# Mutating a minibinder against Na(+)-translocating NADH-quinone reductase subunit F

The target is Na(+)-translocating NADH-quinone reductase subunit F from Flavobacteriales.

Target sequence: MTKKLNKQESRNLAMNIVGAELEKDGYEFLAIKSDLKKNPQFVVIKDKITSFVLVRAVSSSEALHDYRNITTQPILEHSEQFNAKVYYAGVWLGHGSDINKPIIKGEKHSYVYLGLTEIS

Starting binder sequence: DEDFFFFEARPERLYDYLQQSLKYLKKMIKAMKREGDKDKETRQFIRDEYEEMREILIETIEELEETGDKENLKKFEELLEELEKVFEPFFEN

This is the structural model for those sequences.
């Protein structure tokens, strides 16, 4: 039967979407971490400014800018050592036929990504 | 575990980032020794960052060997050696 993407696969897909946009925007990559238990997913640099980016695959438009369920204090403390900005990148993922349905392996997907939200 | 193919920063910028990371971790280790080992989560964070830095250093050294960038190769090899020396006694117990 059909098989849905798991959490790690969804994270990886969201990271590919966000990373491609970061690359188009002129960011260069210093570190990449896909592990579900680790942060950040990206450490990037542009114009000598370092940024930490937390990437999450989400299932609704309301979650696109909502990082309230992430414990952010450790990453904010870490970022101070680098004078780095910290961003949340929510990516709403769904089936290619209906974004409100789960992605099925081997079938087309759809997504909404509206850019970075600064974490403070 | 997952392969991502994005534009990597130049070696000089990666070196600066890793050097700053190592300095930060050294400060964390000093603080742990002074105040006692406070919790296993802090120790695990240090271990995870060490392993990540080591992985990045090894991969970068391989790339620098392939491109023949001798000046950066020497710098990254020295940084890896420093990383291993600093963390060797940390992981003994």
């Amino acid at each position: 039967m059909t098989k849905k993407l798991n959490k790690q696969e969804s994270r990886n897909l969201a990271m590919n979407i966000v990373g491609a946009e970061l690359e188009k925007d002129g960011y260069e990559f210093l570190a990449i971490k896909s592990d579900l238990k680790k942060n950040p997913q990206f450490v990037v640099i542009k114009d000598k400014i370092t940024s930490f980016v937390l990437v999450r695959a989400v299932s609704s438009s309301e979650a696109l800018h909502d990082y309230r369920n992430i414990t952010t204090q450790p990453i904010l403390e870490h970022s101070e050592q680098f004078n780095a900005k910290v961003y949340y990148a929510g990516v709403w993922l769904g089936h290619g036929s209906d974004i409100n349905k789960p992605i099925i392996k081997g079938e087309k997907h759809s997504y909404v990504y509206l850019g970075l939200t600064e974490i403070s | 575990d997952e392969d991502f193919f994005f534009f990597e920063a130049r070696p000089e910028r990666l070196y600066d980032y890793l050097q700053q990371s190592l300095k930060y971790l050294k400060k964390m280790i000093k603080a742990m020794k002074r105040e006692g080992d406070k919790d296993k989560e802090t120790r695990q964070f240090i271990r995870d960052e060490y392993e990540e830095m080591r992985e990045i250093l090894i991969e970068t050294i391989e790339e620098l060997e392939e491109t023949g960038d001798k000046e950066n190769l020497k710098k990254f090899e020295e940084l890896l050696e420093e990383l291993e020396k600093v963390f060797e006694p940390f992981f003994e117990n």

Every structure and outcome here is a computer prediction, not a laboratory measurement.

Mutant 1. F7W is likely to be highly detrimental to binding, relative to the starting design. In the binder's N-terminal loop, F7 rests against target E23 and E28, and its backbone hydrogen-bonds to E23 and to the backbone of target F29. With tryptophan, the complex cannot be modelled reliably. The larger ring may not fit beside this backbone pairing, and F7 stays.

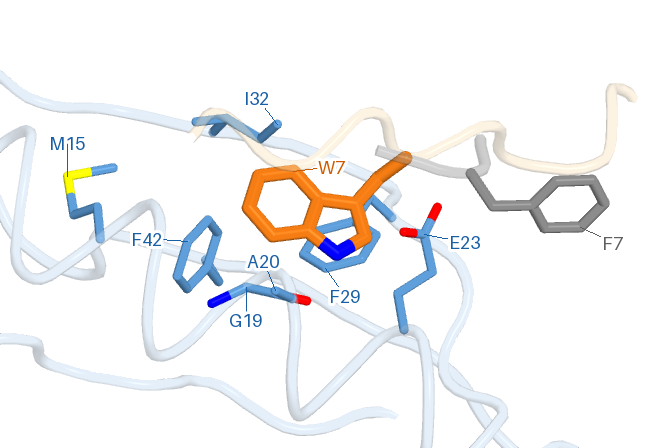
F7W laid onto the earlier design's pose near target E23 and F29, with the old side chain gray, the new one orange and target residues blue. The close-ups each come from a single predicted structure, whose polar contacts are dashed; the description keeps to bonds found in a majority of the models.

Mutant 2. F6Y with E8L yields a much looser predicted binder. In the same loop, F6 lies against target N16, G19, F29 and F42, while E8 only grazes target E28 and F29. The mutant finds no dependable binding position. An added hydroxyl may suit the largely nonpolar site of F6 poorly, but either mutation could be responsible, and neither is kept.

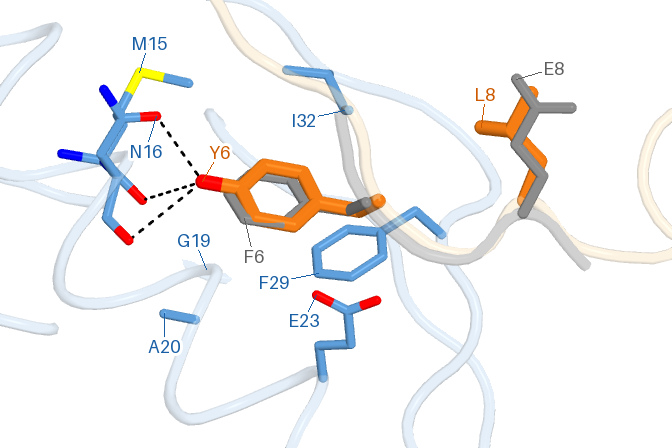
F6Y and E8L, with target residues including N16, G19, E23 and F29.

Mutant 3. What R10Y with R13I does to predicted binding is reduce it sharply. Loop residue R10 brushes target E28, and R13, in the binder's first helix, lightly meets target E28, L30, I45 and K48. The mutant's placement is uncertain, which such faint contacts hardly explain. Losing positive charge near acidic E28 is one possibility. Both arginines stay.

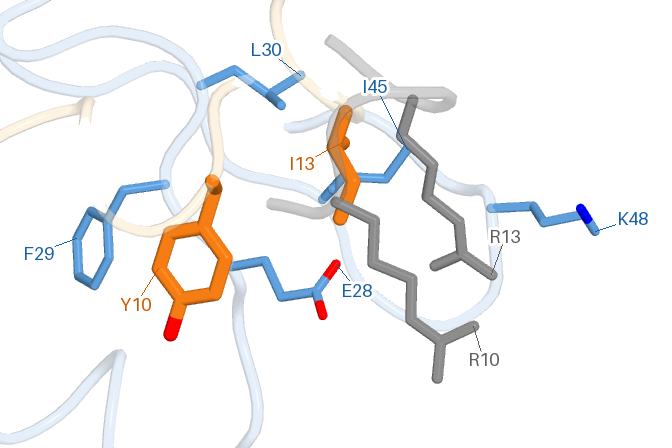
R10Y and R13I near target E28, L30, I45 and K48.

Mutant 4. Should F7Q and E52D be made, recognition of the target is expected to improve. Q7 gives up the ring's contact with target E28 but still touches E23 and keeps the backbone hydrogen bonds. In the binder's second helix, E52 lies along target K33 and forms a salt bridge with it, whereas the shorter D52 bridges to both K33 and K38. A polar residue beside glutamates and an acid between lysines both make chemical sense, so the credit cannot be divided. This becomes the best design so far.

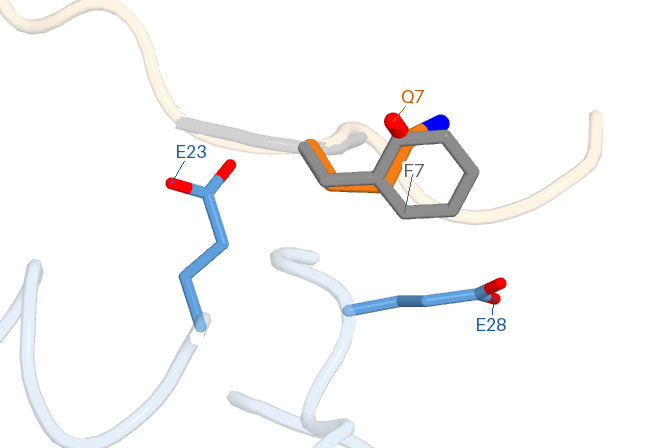
F7Q beside target E23 and E28.

Mutant 5. E8W is likely to be beneficial for binding, relative to the best design so far. Where the binder's glutamate only skims target E28 and F29, tryptophan settles along the target strand at F29, L30, A31 and I32. Binder I56, in the second helix, also gains contact with A31. The broad ring probably covers nonpolar surface that a charged side chain leaves unused. W8 is carried forward with Q7 and D52.

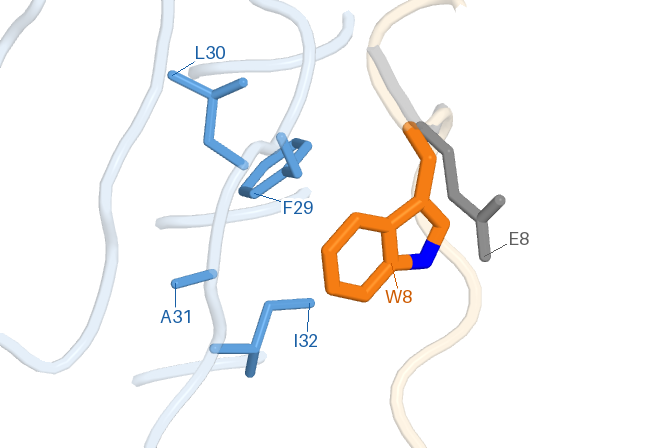
E8W against target F29, L30, A31 and I32.

Mutant 6. Q7W, applied to this binder, yields a far looser predicted complex. Like Q7, W7 makes backbone hydrogen bonds to target E23 and F29, and it adds side-chain contact with E23. These contacts do not account for the loss, but the result agrees with mutant 1 and suggests that tryptophan is too bulky here. Q7 stays.

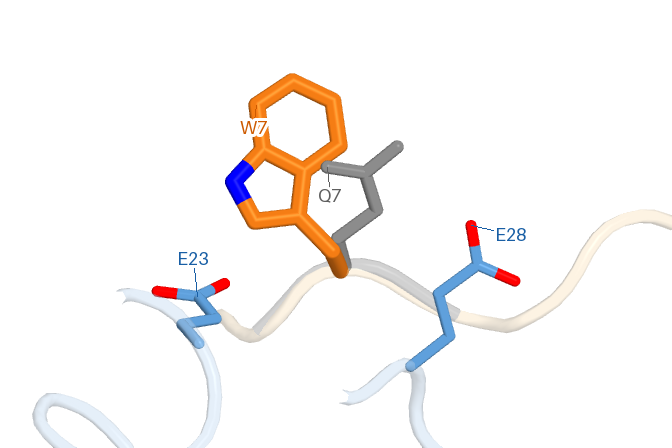
Q7W beside target E23 and E28.

Mutant 7. What Q7W with Y17F does to modelled binding is weaken it greatly. Binder Q7 supplies the backbone links to target E23 and F29, and Y17, in the first helix, sits on a hydrophobic patch of target L30, V43 and F82. No trustworthy arrangement emerges for the mutant. Since Q7W alone is already very damaging in the model, this says little about the tyrosine hydroxyl. Both mutations are dropped.

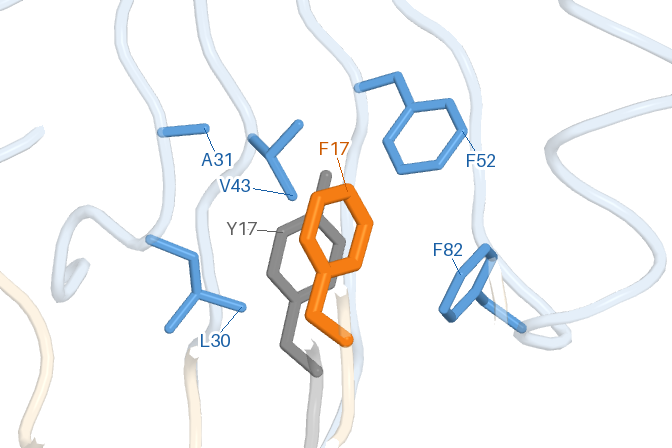
Y17F among target L30, A31, V43, F52 and F82.

Mutant 8. Should F4V and R13E be made, predicted recognition will deteriorate severely. Binder loop residue F4 spreads across target N12, M15, N16, I32 and S34, while valine just reaches N16. Binder R13 lies against the like-charged target K48, but E13 merely trades this for a like-charge encounter with target E28. Binder E2 loses target N12, and binder F6 exchanges target N16 for I32. Lost aromatic packing and new repulsion could both contribute, and neither mutation is kept.

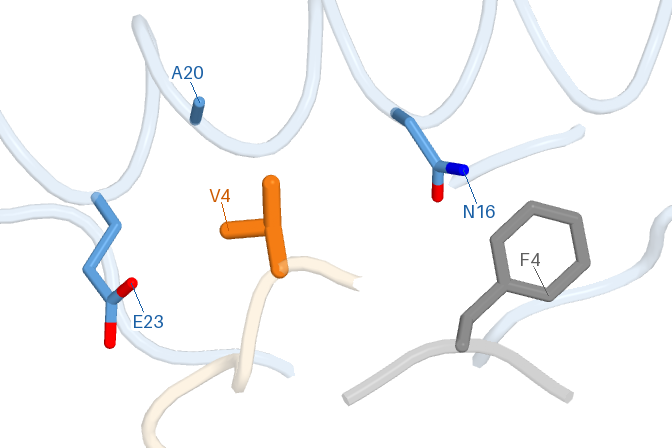
F4V, with the old binder laid onto the new pose, near target N16, A20 and E23.

Mutant 9. F45Y is likely to be neutral for binding. In the binder's second helix, F45 hardly reaches target H78, whereas tyrosine leans on it and forms a hydrogen bond. Binder F6 also picks up contact with target E23. The new bond may only repay the cost of displacing water from its polar partners. The best design so far keeps F45.

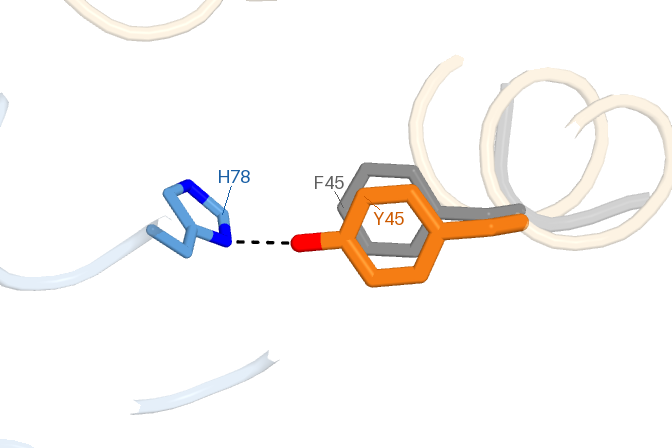
F45Y next to target H78.

Mutant 10. E49Q yields a looser binder in the prediction. E49, in the binder's second helix, forms a salt bridge with target K33. Glutamine is about as long but uncharged, and makes only glancing contact with target K33 and H78. The negative charge appears to matter, and E49 stays.

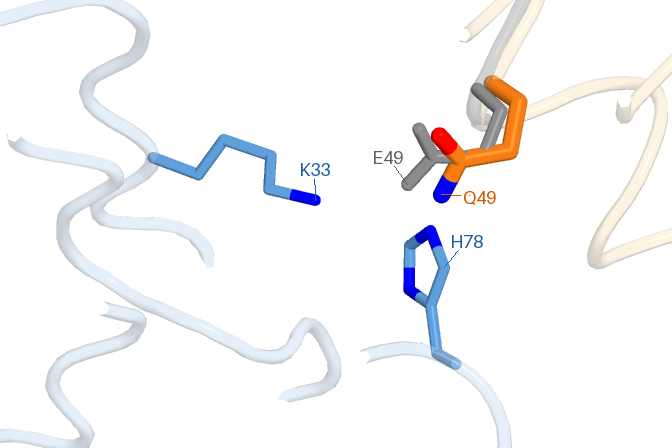
E49Q near target K33 and H78.

Mutant 11. What E49D does to computed binding is reduce it. Aspartate retains the charge but is one methylene shorter, and the salt bridge to target K33 gives way to no lasting target contact. Taken with mutant 10, this suggests that binder position 49 needs both charge and reach. Glutamate again stays.

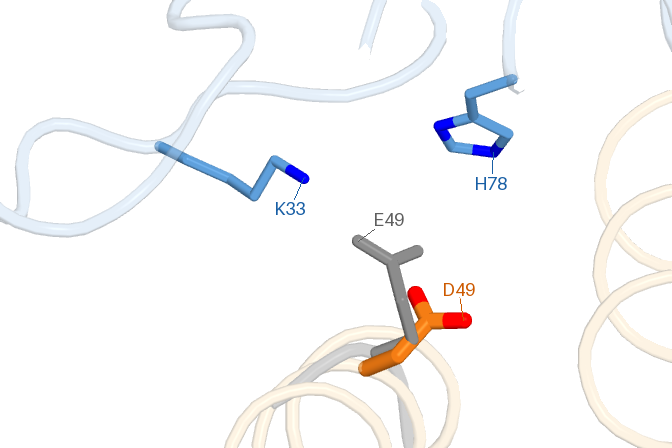
E49D near target K33 and H78.

Mutant 12. Should F5L and Y24T be made, recognition is expected to deteriorate. Binder loop position 5 only brushes target E23 with either side chain. In the first helix, Y24 rests against target H78 and Q81, while the smaller threonine makes faint contact with these and F82. Binder E2 also loses target N12. Removing the tyrosine ring seems the likelier cause, though it is not tested alone. Neither mutation is kept.

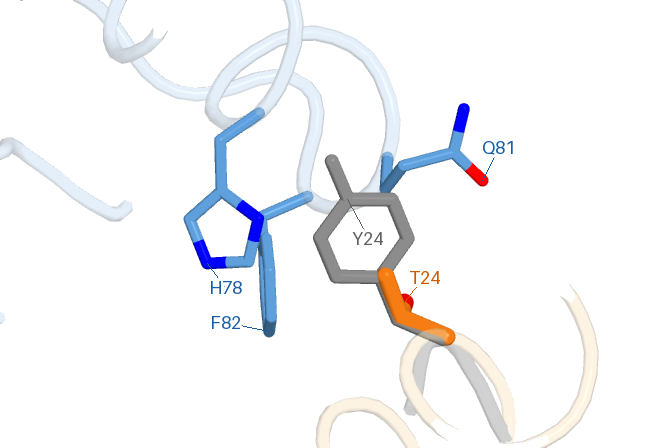
Y24T facing target H78, Q81 and F82.

Mutant 13. F6R with E49R is likely to be strongly detrimental to binding. Binder F6 nestles among target N16, G19, A20, F29 and F42, a site that arginine only skirts. R49 loses the salt bridge to target K33 and just grazes H78. Elsewhere, binder Q7 meets target E28, and binder R13 and E55 gain salt bridges to target E28 and K33, respectively, while binder E2 and W8 lose target N12 and A31. The gains apparently cannot offset charging a nonpolar anchor and reversing a useful charge. Both mutations are dropped.

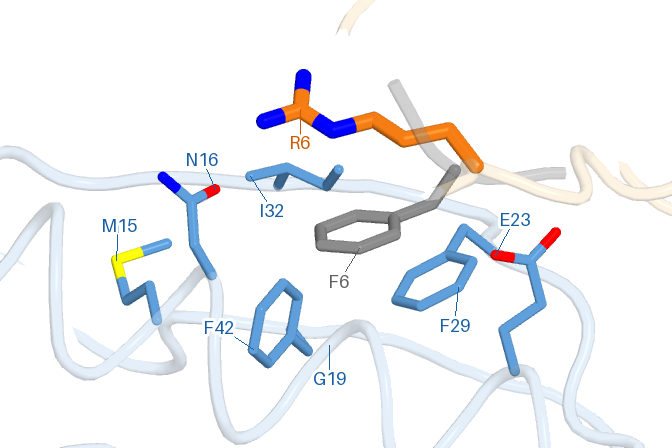
F6R near target N16, G19, E23, F29 and F42.

Mutant 14. F6Y with F45W yields a looser modelled binder. Like F6, binder Y6 contacts target G19, F29 and F42. It trades target A20 for E23 and I32, and hydrogen-bonds to the N16 side chain and the backbone of M15 and N16. Binder W45 lies against target H78 more fully than F45 does. The richer contacts do not explain the decline. Burying a hydroxyl may be costly, as mutant 2 would also allow, but W45 could be responsible. Both phenylalanines stay.

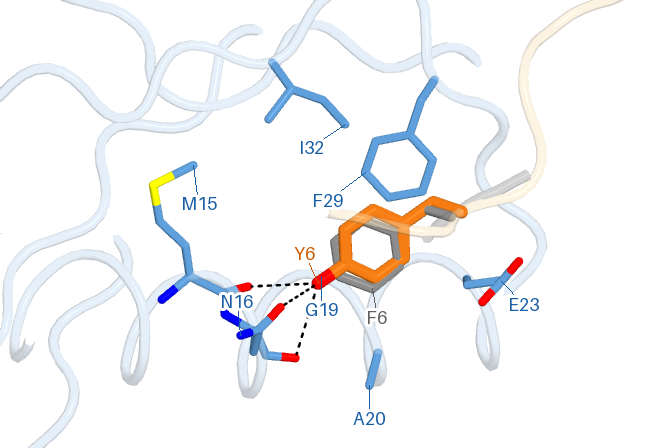
F6Y with target residues including M15, N16, G19 and F29.

Mutant 15. What A9L with D52S does to predicted binding is reduce it drastically. Binder loop residue A9 pairs its backbone with target F29 and touches L30, while binder D52 forms salt bridges with target K33 and K38. The mutant cannot be placed on the target with any certainty. Leucine may crowd the backbone pairing, and serine lacks the charge for the bridges, but their effects cannot be separated. Neither is kept.

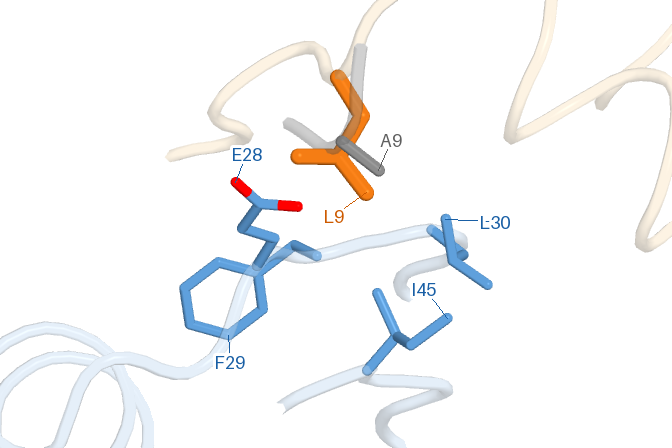
A9L near target E28, F29, L30 and I45.

Mutant 16. Should F4Y be made, recognition is predicted to deteriorate. Binder Y4 preserves the ring's contacts with target M15, N16, I32 and S34, and replaces the packing against N12 with a hydrogen bond. That bond may not compensate for the lost packing and for stripping water from the hydroxyl. F4 stays.

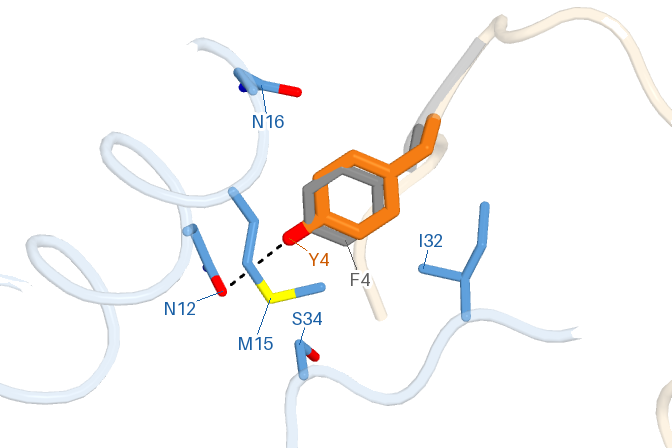
F4Y among target N12, M15, N16, I32 and S34.

The best design overall is mutant 5, which carries F7Q, E8W and E52D. Its interface is modelled with confidence, and it is predicted to bind far better than the starting design.

Final binder sequence: DEDFFFQWARPERLYDYLQQSLKYLKKMIKAMKREGDKDKETRQFIRDEYEDMREILIETIEELEETGDKENLKKFEELLEELEKVFEPFFEN

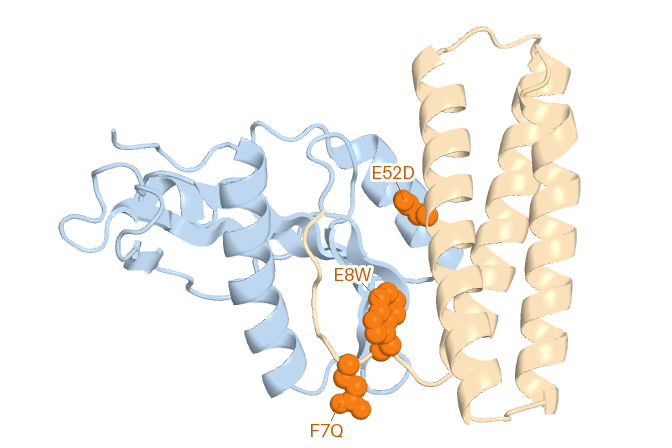
The whole final complex, with the target pale blue, the binder pale orange and the side chains that differ from the start as orange spheres.

Against this target, the predictions favor a binder loop that pairs its backbone with target F29 through positions 7 and 9 and lays aromatic rings on the surrounding surface. They favor phenylalanine at position 4, near target M15 and I32, and tryptophan at position 8, along target F29 to I32. Phenylalanine also looks preferable at position 6, near target G19 and F42, as do glutamine at 7 and alanine at 9, although the evidence for these choices comes from paired mutations.

In the binder's helices, L14 and Y17 cover target L30, while Y17, Q20 and Y24 meet the target helix bearing H78, Q81 and F82. Target K33 and K38 are best matched by acids, with glutamate's reach at binder position 49 and, less certainly, aspartate at 52.

The predictions argue against tryptophan at binder position 7, against neutralizing or shortening E49 and, more tentatively, against shrinking F4 or Y24. They also discourage adding hydroxyls just to gain hydrogen bonds, since the new bonds at positions 4, 6 and 45 come with no predicted improvement.